The target was basic blue protein from Mesangiospermae.

Target sequence: MAQGSGSASQAKFWVALLFCFLVFWENVDAATYTVGGSNGWTFNMATWPRGKRFRAGDTLFFKYDATIHNVVAVNRGGYRSCITPAGAKVYKSGKDEVKLGKGMNYFICNIAGHCESGMKIAINAV

Starting antibody Fv, numbered sequentially along each chain: VH: QVQLVQSGAEVKKPGASVKVSCKASGYTFTYPAMNWMRQAPGQGLEWMGWIITNNGFTKYADKFQGRVTFTLDTSISTAYMELSRLRSDDTAVYYCARTGKGGIHLAYWGQGTLVTVSS VL: DVVMTQSPLSLPVTLGQPASISCRSSQSLLNSNGNELLHWYLQKPGQSPQLLIYKASNRYSGVPDRFSGSGSGTDFTLKISRVEAEDVGVYYCMQTVTKTPTFGQGTKLEIK

Structure prediction before any mutation:
């Protein structure tokens, strides 16, 4: 267990180990999900979140052809109606990492016709 | 190898309906959208609407809203356009077309179907 | 709807000479990705339209390199560096930036 006999040195060591373990524990709890799995971010995505449990702080990884798609963080209305609200965050790198906020998170591709073709997801992160 | 083959020419009287078929081959039919256009004799191209082949969602151009219906039979990879209450100014060649990679441009076109509306 | 205006509407060209067709839109065709969603088609006599150029400047597969597209915002140009007899037909621009695609009126190219 502890090395040496200095009680103050041992206490500092154990506090440091406990702190590292707690920091490590929180980092291990955050997960990264590749949206669409091996198919990536594409059409017909609305069912992809089924069977997954998302938490605030988890990361979505969007992989796609950036010449033809994008990722737009939208509100509930934008998700339902495939409309980009003013000031919406647009990701277009083709390899986007997006951190989930607590509650509902909505993403669409806003290239004309793509959201209507099922290029949209709704995720509740607890 | 993507191929769109449309049904043959039709002659109709005013007030009738017409249903044009568009059979697809050489790709997965349920993906992506099928578009419909028309072209009156000596005139330009006019977009009529689209149908999303994976969920049946449609969008019709305003001037055709209420007269046109798009449908699918995915078991035979076929899209249909039905235009009702035909008028003489509906005489046109009707085209189906689908998008290429990425779903933004119409890369593949059917051969066209002439619909003549005359009394 | 986005209005697409082509000029000229009639374009007689001497074989082997260059040709240029203009397309103007009533609003910007720039999408959220920074792409110009303007496409060019050729309809040869008696045929269906065929895609030439997509996203303003990209030649479609099998299209000769004498065809080129350029432009941004609301002003776009299709150029043919050396017109051949097979280039005869009607050229259309089309926008897909909105959910309601619209076409220009067409430009009829003829050999004079």
């Amino acid at each position: 267990m502890a090395q040496g006999s200095g009680s103050a040195s041992q206490a500092k060591f154990w506090v440091a180990l406990l702190f590292c373990f707690l920091v490590f524990w929180e980092n291990v709890d955050a997960a990264t999900y590749t949206v669409g799995g091996s198919n990536g971010w594409t059409f017909n995505m609305a069912t992809w979140p089924r069977g997954k449990r998302f938490r605030a702080g988890d990361t979505l990884f969007f992989k796609y052809d950036a010449t033809i798609h994008n990722v737009v963080a939208v509100n509930r209305g934008g998700y339902r109606s495939c409309i980009t609200p003013a000031g919406a965050k647009v990701y277009k790198s083709g390899k986007d990492e997006v951190k989930l906020g607590k509650g509902m998170n909505y993403f669409i591709c806003n290239i004309a016709g793509h959201c209507e073709s099922g290029m949209k997801i709704a995720i509740n992160a607890v | 190898q993507v191929q769109l083959v449309q049904s043959g020419a039709e002659v109709k009287k005013p007030g009738a309906s017409v249903k044009v078929s568009c059979k697809a081959s050489g790709y997965t039919f349920t993906y992506p959208a099928m578009n419909w256009m028309r072209q009156a004799p000596g005139q330009g191209l006019e977009w009529m609407g689209w149908i999303i082949t994976n969920n049946g969602f449609t969008k019709y151009a305003d001037k055709f809203q209420g007269r046109v219906t798009f449908t699918l039979d995915t078991s035979i990879s076929t899209a249909y356009m039905e235009l009702s209450r035909l008028r003489s100014d509906d005489t046109a060649v009707y085209y189906c077309a689908r998008t290429g990679k990425g779903g933004i441009h119409l890369a593949y076109w059917g051969q066209g179907t002439l619909v003549t509306v005359s009394s | 709807d986005v209005v697409m205006t082509q000029s000229p509407l009639s374009l007689p060209v001497t074989l082997g000479q260059p040709a240029s067709i203009s397309c103007r839109s009533s609003q910007s065709l720039l999408n959220s990705n920074g792409n110009e969603l303007l496409h060019w088609y050729l309809q040869k006599p008696g045929q269906s339209p065929q895609l030439l150029i997509y996203k303003a400047s990209n030649r479609y597969s099998g299209v000769p390199d004498r065809f080129s597209g350029s432009g941004s915002g609301t002003d776009f140009t299709l150029k043919i560096s050396r017109v051949e007899a097979e280039d005869v037909g009607v050229y259309y621009c089309m926008q897909t930036v909105t959910k309601t695609p619209t076409f220009g009126q067409g430009t009829k190219l003829e050999i004079k």

All structures and outcomes described here were computed, and none was measured experimentally.

## Candidate 1

Swapping in heavy-chain I52G and G102F was predicted to leave the antibody a far weaker binder. Heavy-chain I52 in CDR-H2 had rested against target S117, and the backbone of G102 in CDR-H3 had hydrogen-bonded to target H114. No reliable pose emerged, and neither swap could be blamed alone. The starting design remained the template, the best design so far.

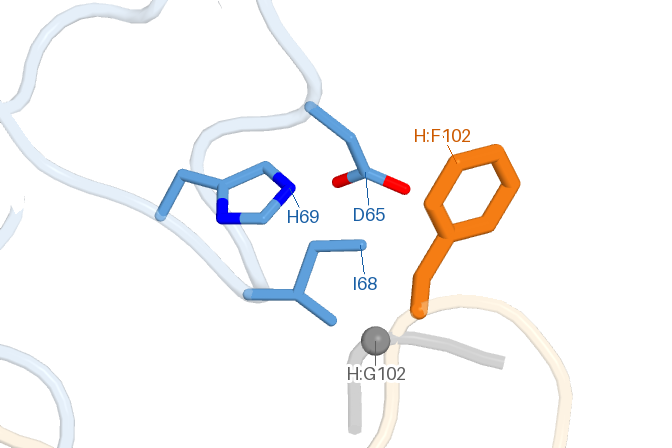
Heavy-chain G102F is laid onto the earlier pose, with the old side chain gray, the new one orange, and target D65, I68 and H69 blue. Only one of the repeated predictions is pictured each time, with dashes for its possible hydrogen bonds; the text goes by what most predictions agree on, which may be fewer bonds.

## Candidate 2

Bearing heavy-chain W50G, the antibody was predicted to bind far less strongly. This CDR-H2 tryptophan had lain against target E116, and the candidate could not be placed with confidence. Losing the indole probably removed both a contact surface and support for neighbouring loops.

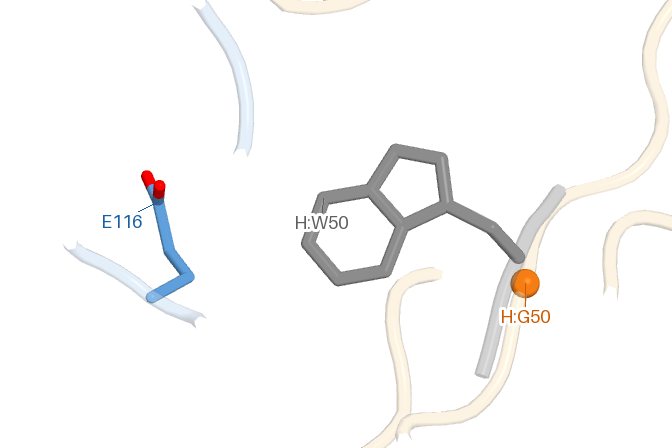
Heavy-chain W50G is laid onto the earlier pose beside target E116.

## Candidate 3

For the candidate with heavy-chain A33F and light-chain P101L, predicted affinity improved. In CDR-H1, the alanine had made no steady contact, whereas phenylalanine reached target G113 and H114. Light-chain position 101 in CDR-L3 had no lasting contact before or after.

Light-chain K99 gained contact with target A112 but lost its hydrogen bond to the target C82 backbone, and heavy-chain G102 lost its bond to target H114. The ring plausibly filled empty space, although the two swaps were not separated. Both entered the template.

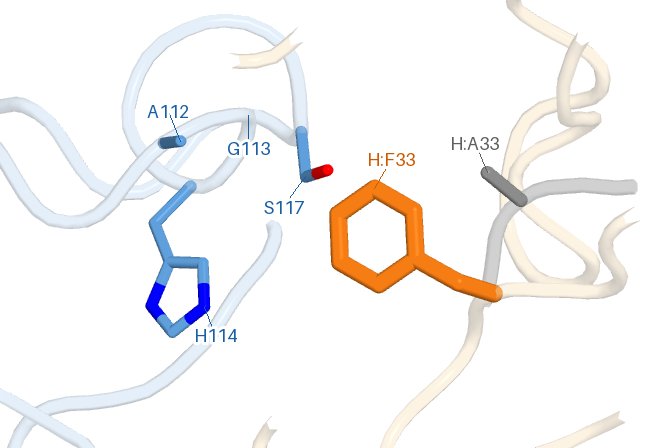
Heavy-chain A33F is shown with target A112, G113, H114 and S117.

## Candidate 4

Swapping in light-chain N33T made for a far weaker binder in the prediction. This CDR-L1 asparagine had hydrogen-bonded to target N70 and to the backbone of target A66 and H69. The candidate had no dependable pose. Threonine, shorter and branched, probably could not reproduce the amide's network.

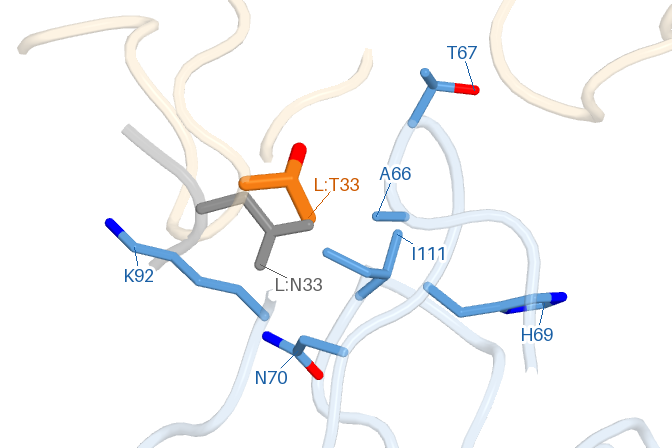
Light-chain N33T is shown with target A66, H69 and N70.

## Candidate 5

With light-chain N31F, the antibody was expected to bind much less strongly. The CDR-L1 asparagine had only grazed target I111, so direct contact hardly explained the loss. No convincing pose was obtained, perhaps because the ring crowded the interface or disturbed the loop.

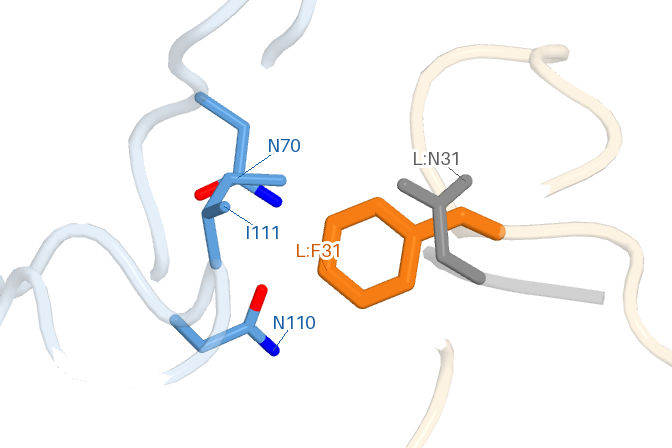
Light-chain N31F is shown near target N70, N110 and I111.

## Candidate 6

For heavy-chain F33H together with I52R, computed affinity fell sharply. The phenylalanine had covered target G113 and H114, and the isoleucine had met target E116 and S117. A more polar ring and a long cation may have fitted this stretch poorly, but the pose was uncertain and their separate effects were unknown.

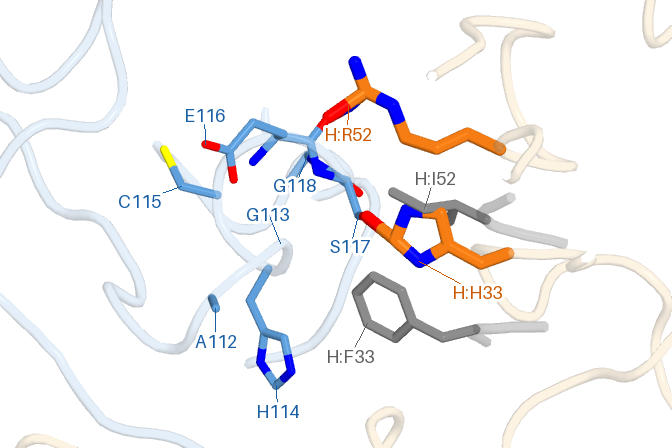
Heavy-chain I52R and F33H are shown along target A112 through G118.

## Candidate 7

Swapping in heavy-chain I104P was predicted to leave an about equally good binder. The CDR-H3 isoleucine had brushed target I68 and I111, while proline made no steady contact, and light-chain K99 lost its contact with target A112. These interactions apparently contributed little. The template kept its isoleucine.

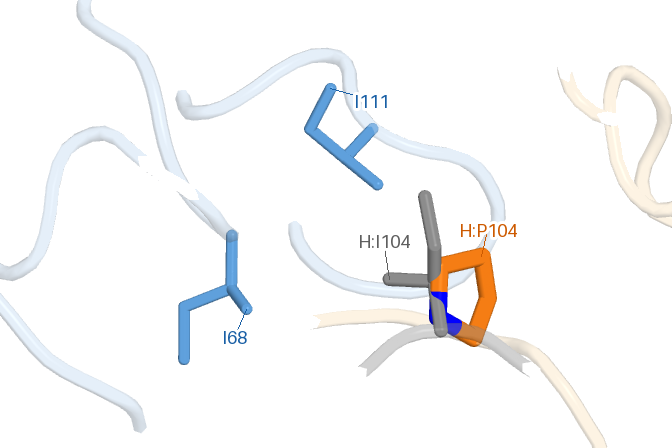
Heavy-chain I104P is shown with target I68 and I111.

## Candidate 8

Bearing light-chain N31Q, the antibody bound far less strongly in the prediction and had no trustworthy pose. Glutamine retained the amide but added a methylene. Since the asparagine had scarcely touched target I111, the result suggested that its exact length mattered to the shape of CDR-L1.

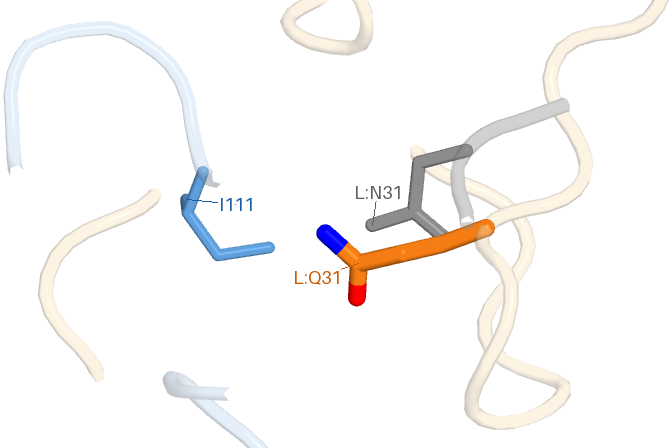
Light-chain N31Q is shown beside target I111.

## Candidate 9

For light-chain K55S, predicted affinity held roughly steady. The CDR-L2 lysine had hydrogen-bonded to the backbone of target T67, and serine offered no replacement. Light-chain K99 also lost contact with target A112. The bond seemed dispensable, perhaps because water could satisfy the same groups. The template was unchanged.

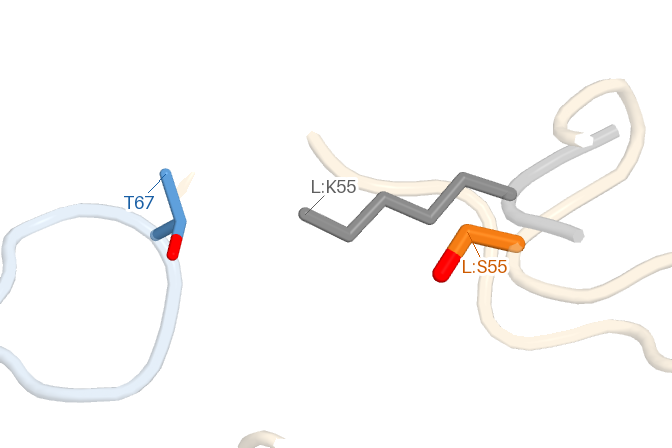
Light-chain K55S is shown beside target T67.

## Candidate 10

Swapping in heavy-chain I52S was predicted to make the antibody a far stronger binder. Isoleucine had pressed against target E116 and S117, whereas serine hydrogen-bonded to S117. Heavy-chain F33 now also reached target F43 and S117, and heavy-chain W50 met target G113, although heavy-chain Y31 lost contact with target H114.

The small hydroxyl side chain probably suited its polar partner while letting the surrounding rings settle closer. This candidate became the template.

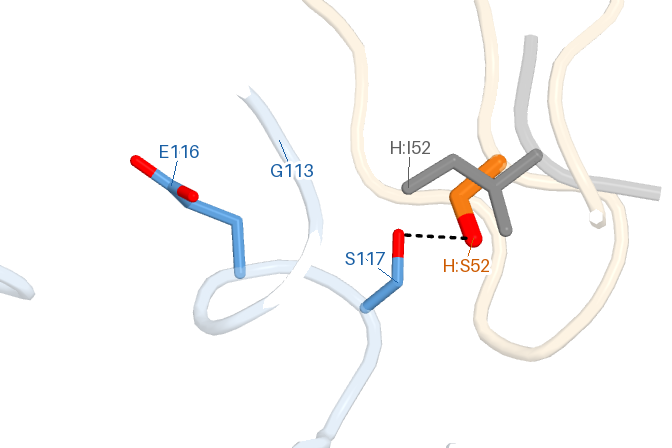
Heavy-chain I52S is shown with target G113, E116 and S117.

## Candidate 11

Carrying heavy-chain Y31H, the antibody was expected to bind with much the same strength. The CDR-H1 tyrosine had lain against target F43 and I68, and histidine retained only I68. Heavy-chain F33 may have covered target F43 well enough to compensate. The template kept tyrosine.

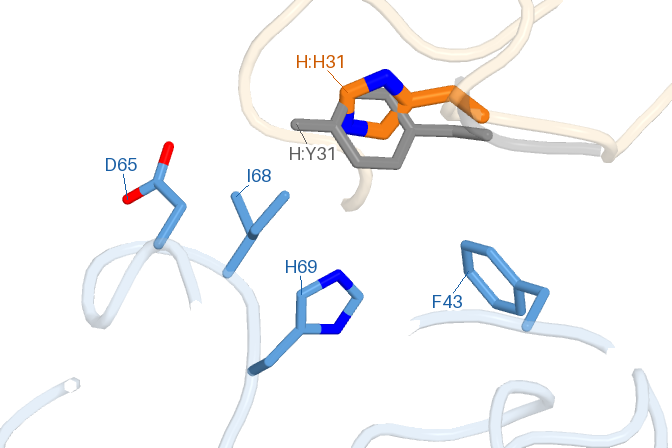
Heavy-chain Y31H is shown with target F43, D65, I68 and H69.

## Candidate 12

For light-chain L37M, modelled affinity improved. Neither residue at this CDR-L1 position made steady contact with the target, but heavy-chain Y31 gained packing and a hydrogen bond with target H114. The effect was presumably indirect, with flexible methionine adjusting how the antibody's loops sat together. The swap joined the template.

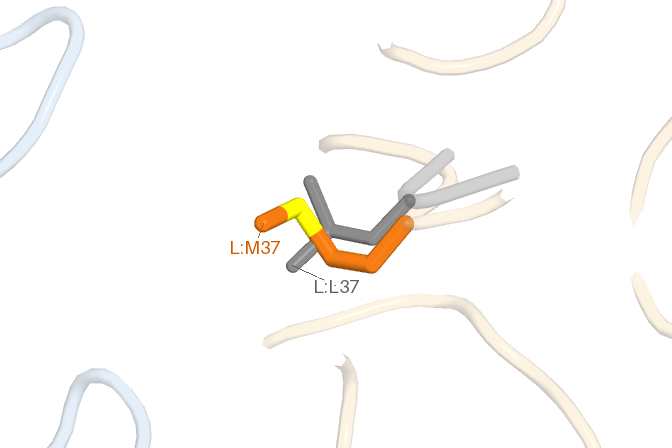
Light-chain L37M is shown with no target residue close enough to draw.

## Candidate 13

Swapping in heavy-chain S52N and light-chain L101Y gave a weaker predicted binder. Asparagine preserved the hydrogen bond to target S117, and tyrosine grazed target A112 where leucine had made no steady contact.

Heavy-chain N55 traded its bond to the target E116 backbone for bonds to target N44 and the S117 backbone. Meanwhile, heavy-chain Y31 lost target F43, and heavy-chain F33 lost target G113. The new polar contacts apparently did not repay the disturbed packing, though neither swap was isolated. Both were left out.

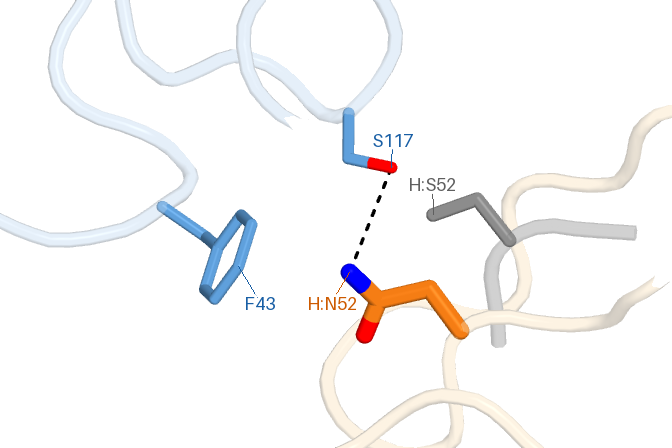
Heavy-chain S52N is shown with target F43 and S117.

## Candidate 14

Bearing heavy-chain F33K, the antibody was predicted to bind far less strongly. Phenylalanine had contacted target F43, G113, H114 and S117, whereas lysine only hydrogen-bonded to the backbone of target A112. This single swap supported the importance of the ring, whose broad, nonpolar face a flexible, charged chain was unlikely to replace.

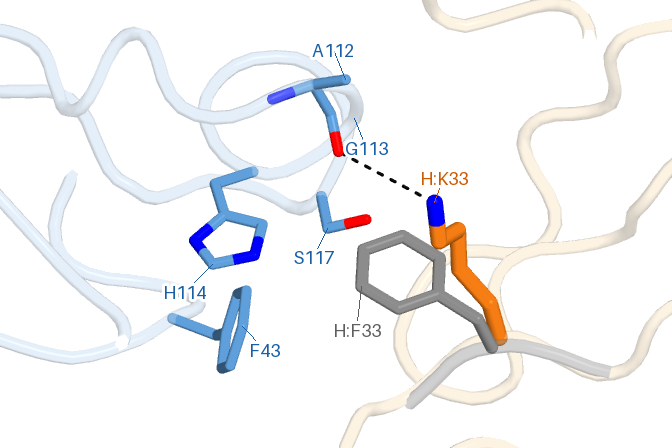
Heavy-chain F33K is shown with target F43, A112, G113, H114 and S117.

## Candidate 15

For light-chain N31L, computed affinity declined steeply. Leucine brushed target I111 just as asparagine had. However, light-chain S32 lost its hydrogen bond to target N110, and light-chain N33 lost those to the target A66 and H69 backbone. A new bond from light-chain N35 to the target T67 backbone did not compensate.

Taken with the phenylalanine and glutamine swaps, this suggested that a short amide here held the neighbouring residues in position.

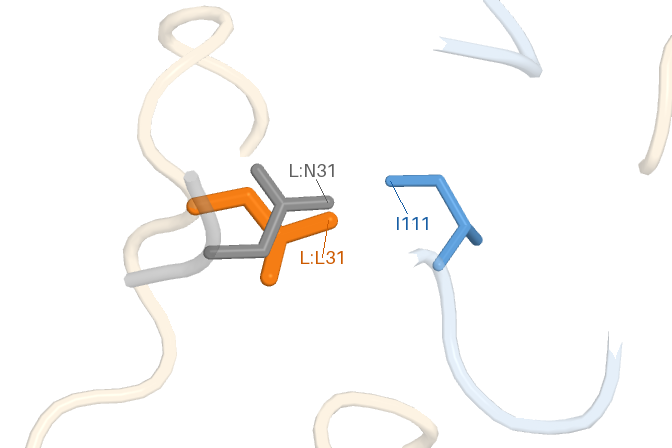
Light-chain N31L is shown beside target I111.

## Candidate 16

Swapping in light-chain N33E was expected to leave a much weaker binder. Glutamate kept the packing and hydrogen bond with target N70 and added contact with target I111, but lost the bonds to the target A66 and H69 backbone. A carboxylate cannot donate hydrogen bonds as an amide does. Alongside the threonine result, this pointed to a need for both the reach and the chemistry of asparagine.

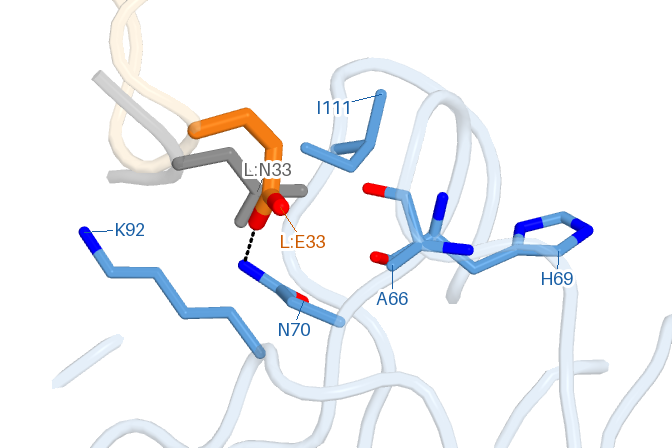
Light-chain N33E is shown with target A66, H69, N70 and I111.

## Candidate 17

With heavy-chain Y31R, predicted binding strength was about unchanged. Tyrosine had contacted target F43, I68 and H114, hydrogen-bonding to the last, while arginine only skimmed target F43 and N44. Heavy-chain F33 also lost target F43, but heavy-chain N54 picked it up and bonded through its own backbone to target N44, possibly offsetting the losses. The swap was not retained.

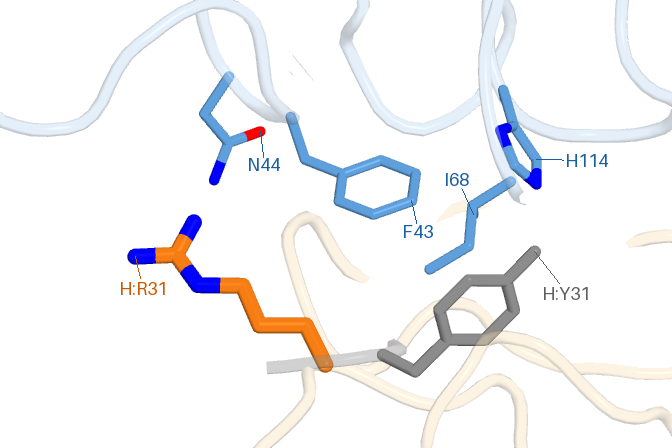
Heavy-chain Y31R is shown with target F43, N44, I68 and H114.

## The resulting design

The best design was candidate 12, which carried heavy-chain A33F and I52S with light-chain L37M and P101L. It was predicted to bind far better than the start, with a confidently modelled interface.

Final sequence: VH: QVQLVQSGAEVKKPGASVKVSCKASGYTFTYPFMNWMRQAPGQGLEWMGWISTNNGFTKYADKFQGRVTFTLDTSISTAYMELSRLRSDDTAVYYCARTGKGGIHLAYWGQGTLVTVSS VL: DVVMTQSPLSLPVTLGQPASISCRSSQSLLNSNGNEMLHWYLQKPGQSPQLLIYKASNRYSGVPDRFSGSGSGTDFTLKISRVEAEDVGVYYCMQTVTKTLTFGQGTKLEIK

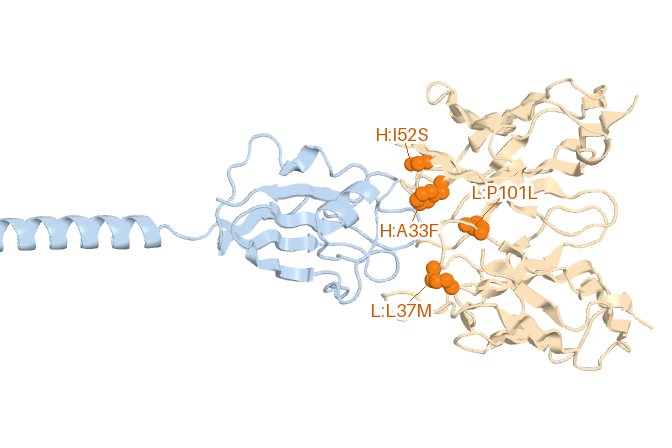
The whole final complex is shown with the target pale blue, the antibody pale orange, and side chains that differ from the start as orange spheres.

## What the predictions favored

On this surface of target loops, the predictions favored aromatic packing beside short polar side chains. Heavy-chain F33 covered target F43, G113, H114 and S117, heavy-chain W50 supplied a large ring against target G113, and heavy-chain S52 offered a small hydroxyl to target S117. Asparagine was preferred at light-chain position 33, where it bonded to target A66, H69 and N70, and at light-chain position 31, where it probably organised the loop. Methionine at light-chain position 37 helped without steady contact of its own.

Target E116 was held by heavy-chain N55 and F57 and by a salt bridge from light-chain K99, while light-chain S32 bonded to target N110, although none of these positions was varied. Heavy-chain positions 31 and 104 and light-chain position 55 tolerated the swaps tried.

The predictions argued against stripping the ring from heavy-chain W50, putting lysine at heavy-chain position 33, keeping bulky isoleucine at heavy-chain position 52, or replacing light-chain N31 or N33, even with residues of similar size or chemistry.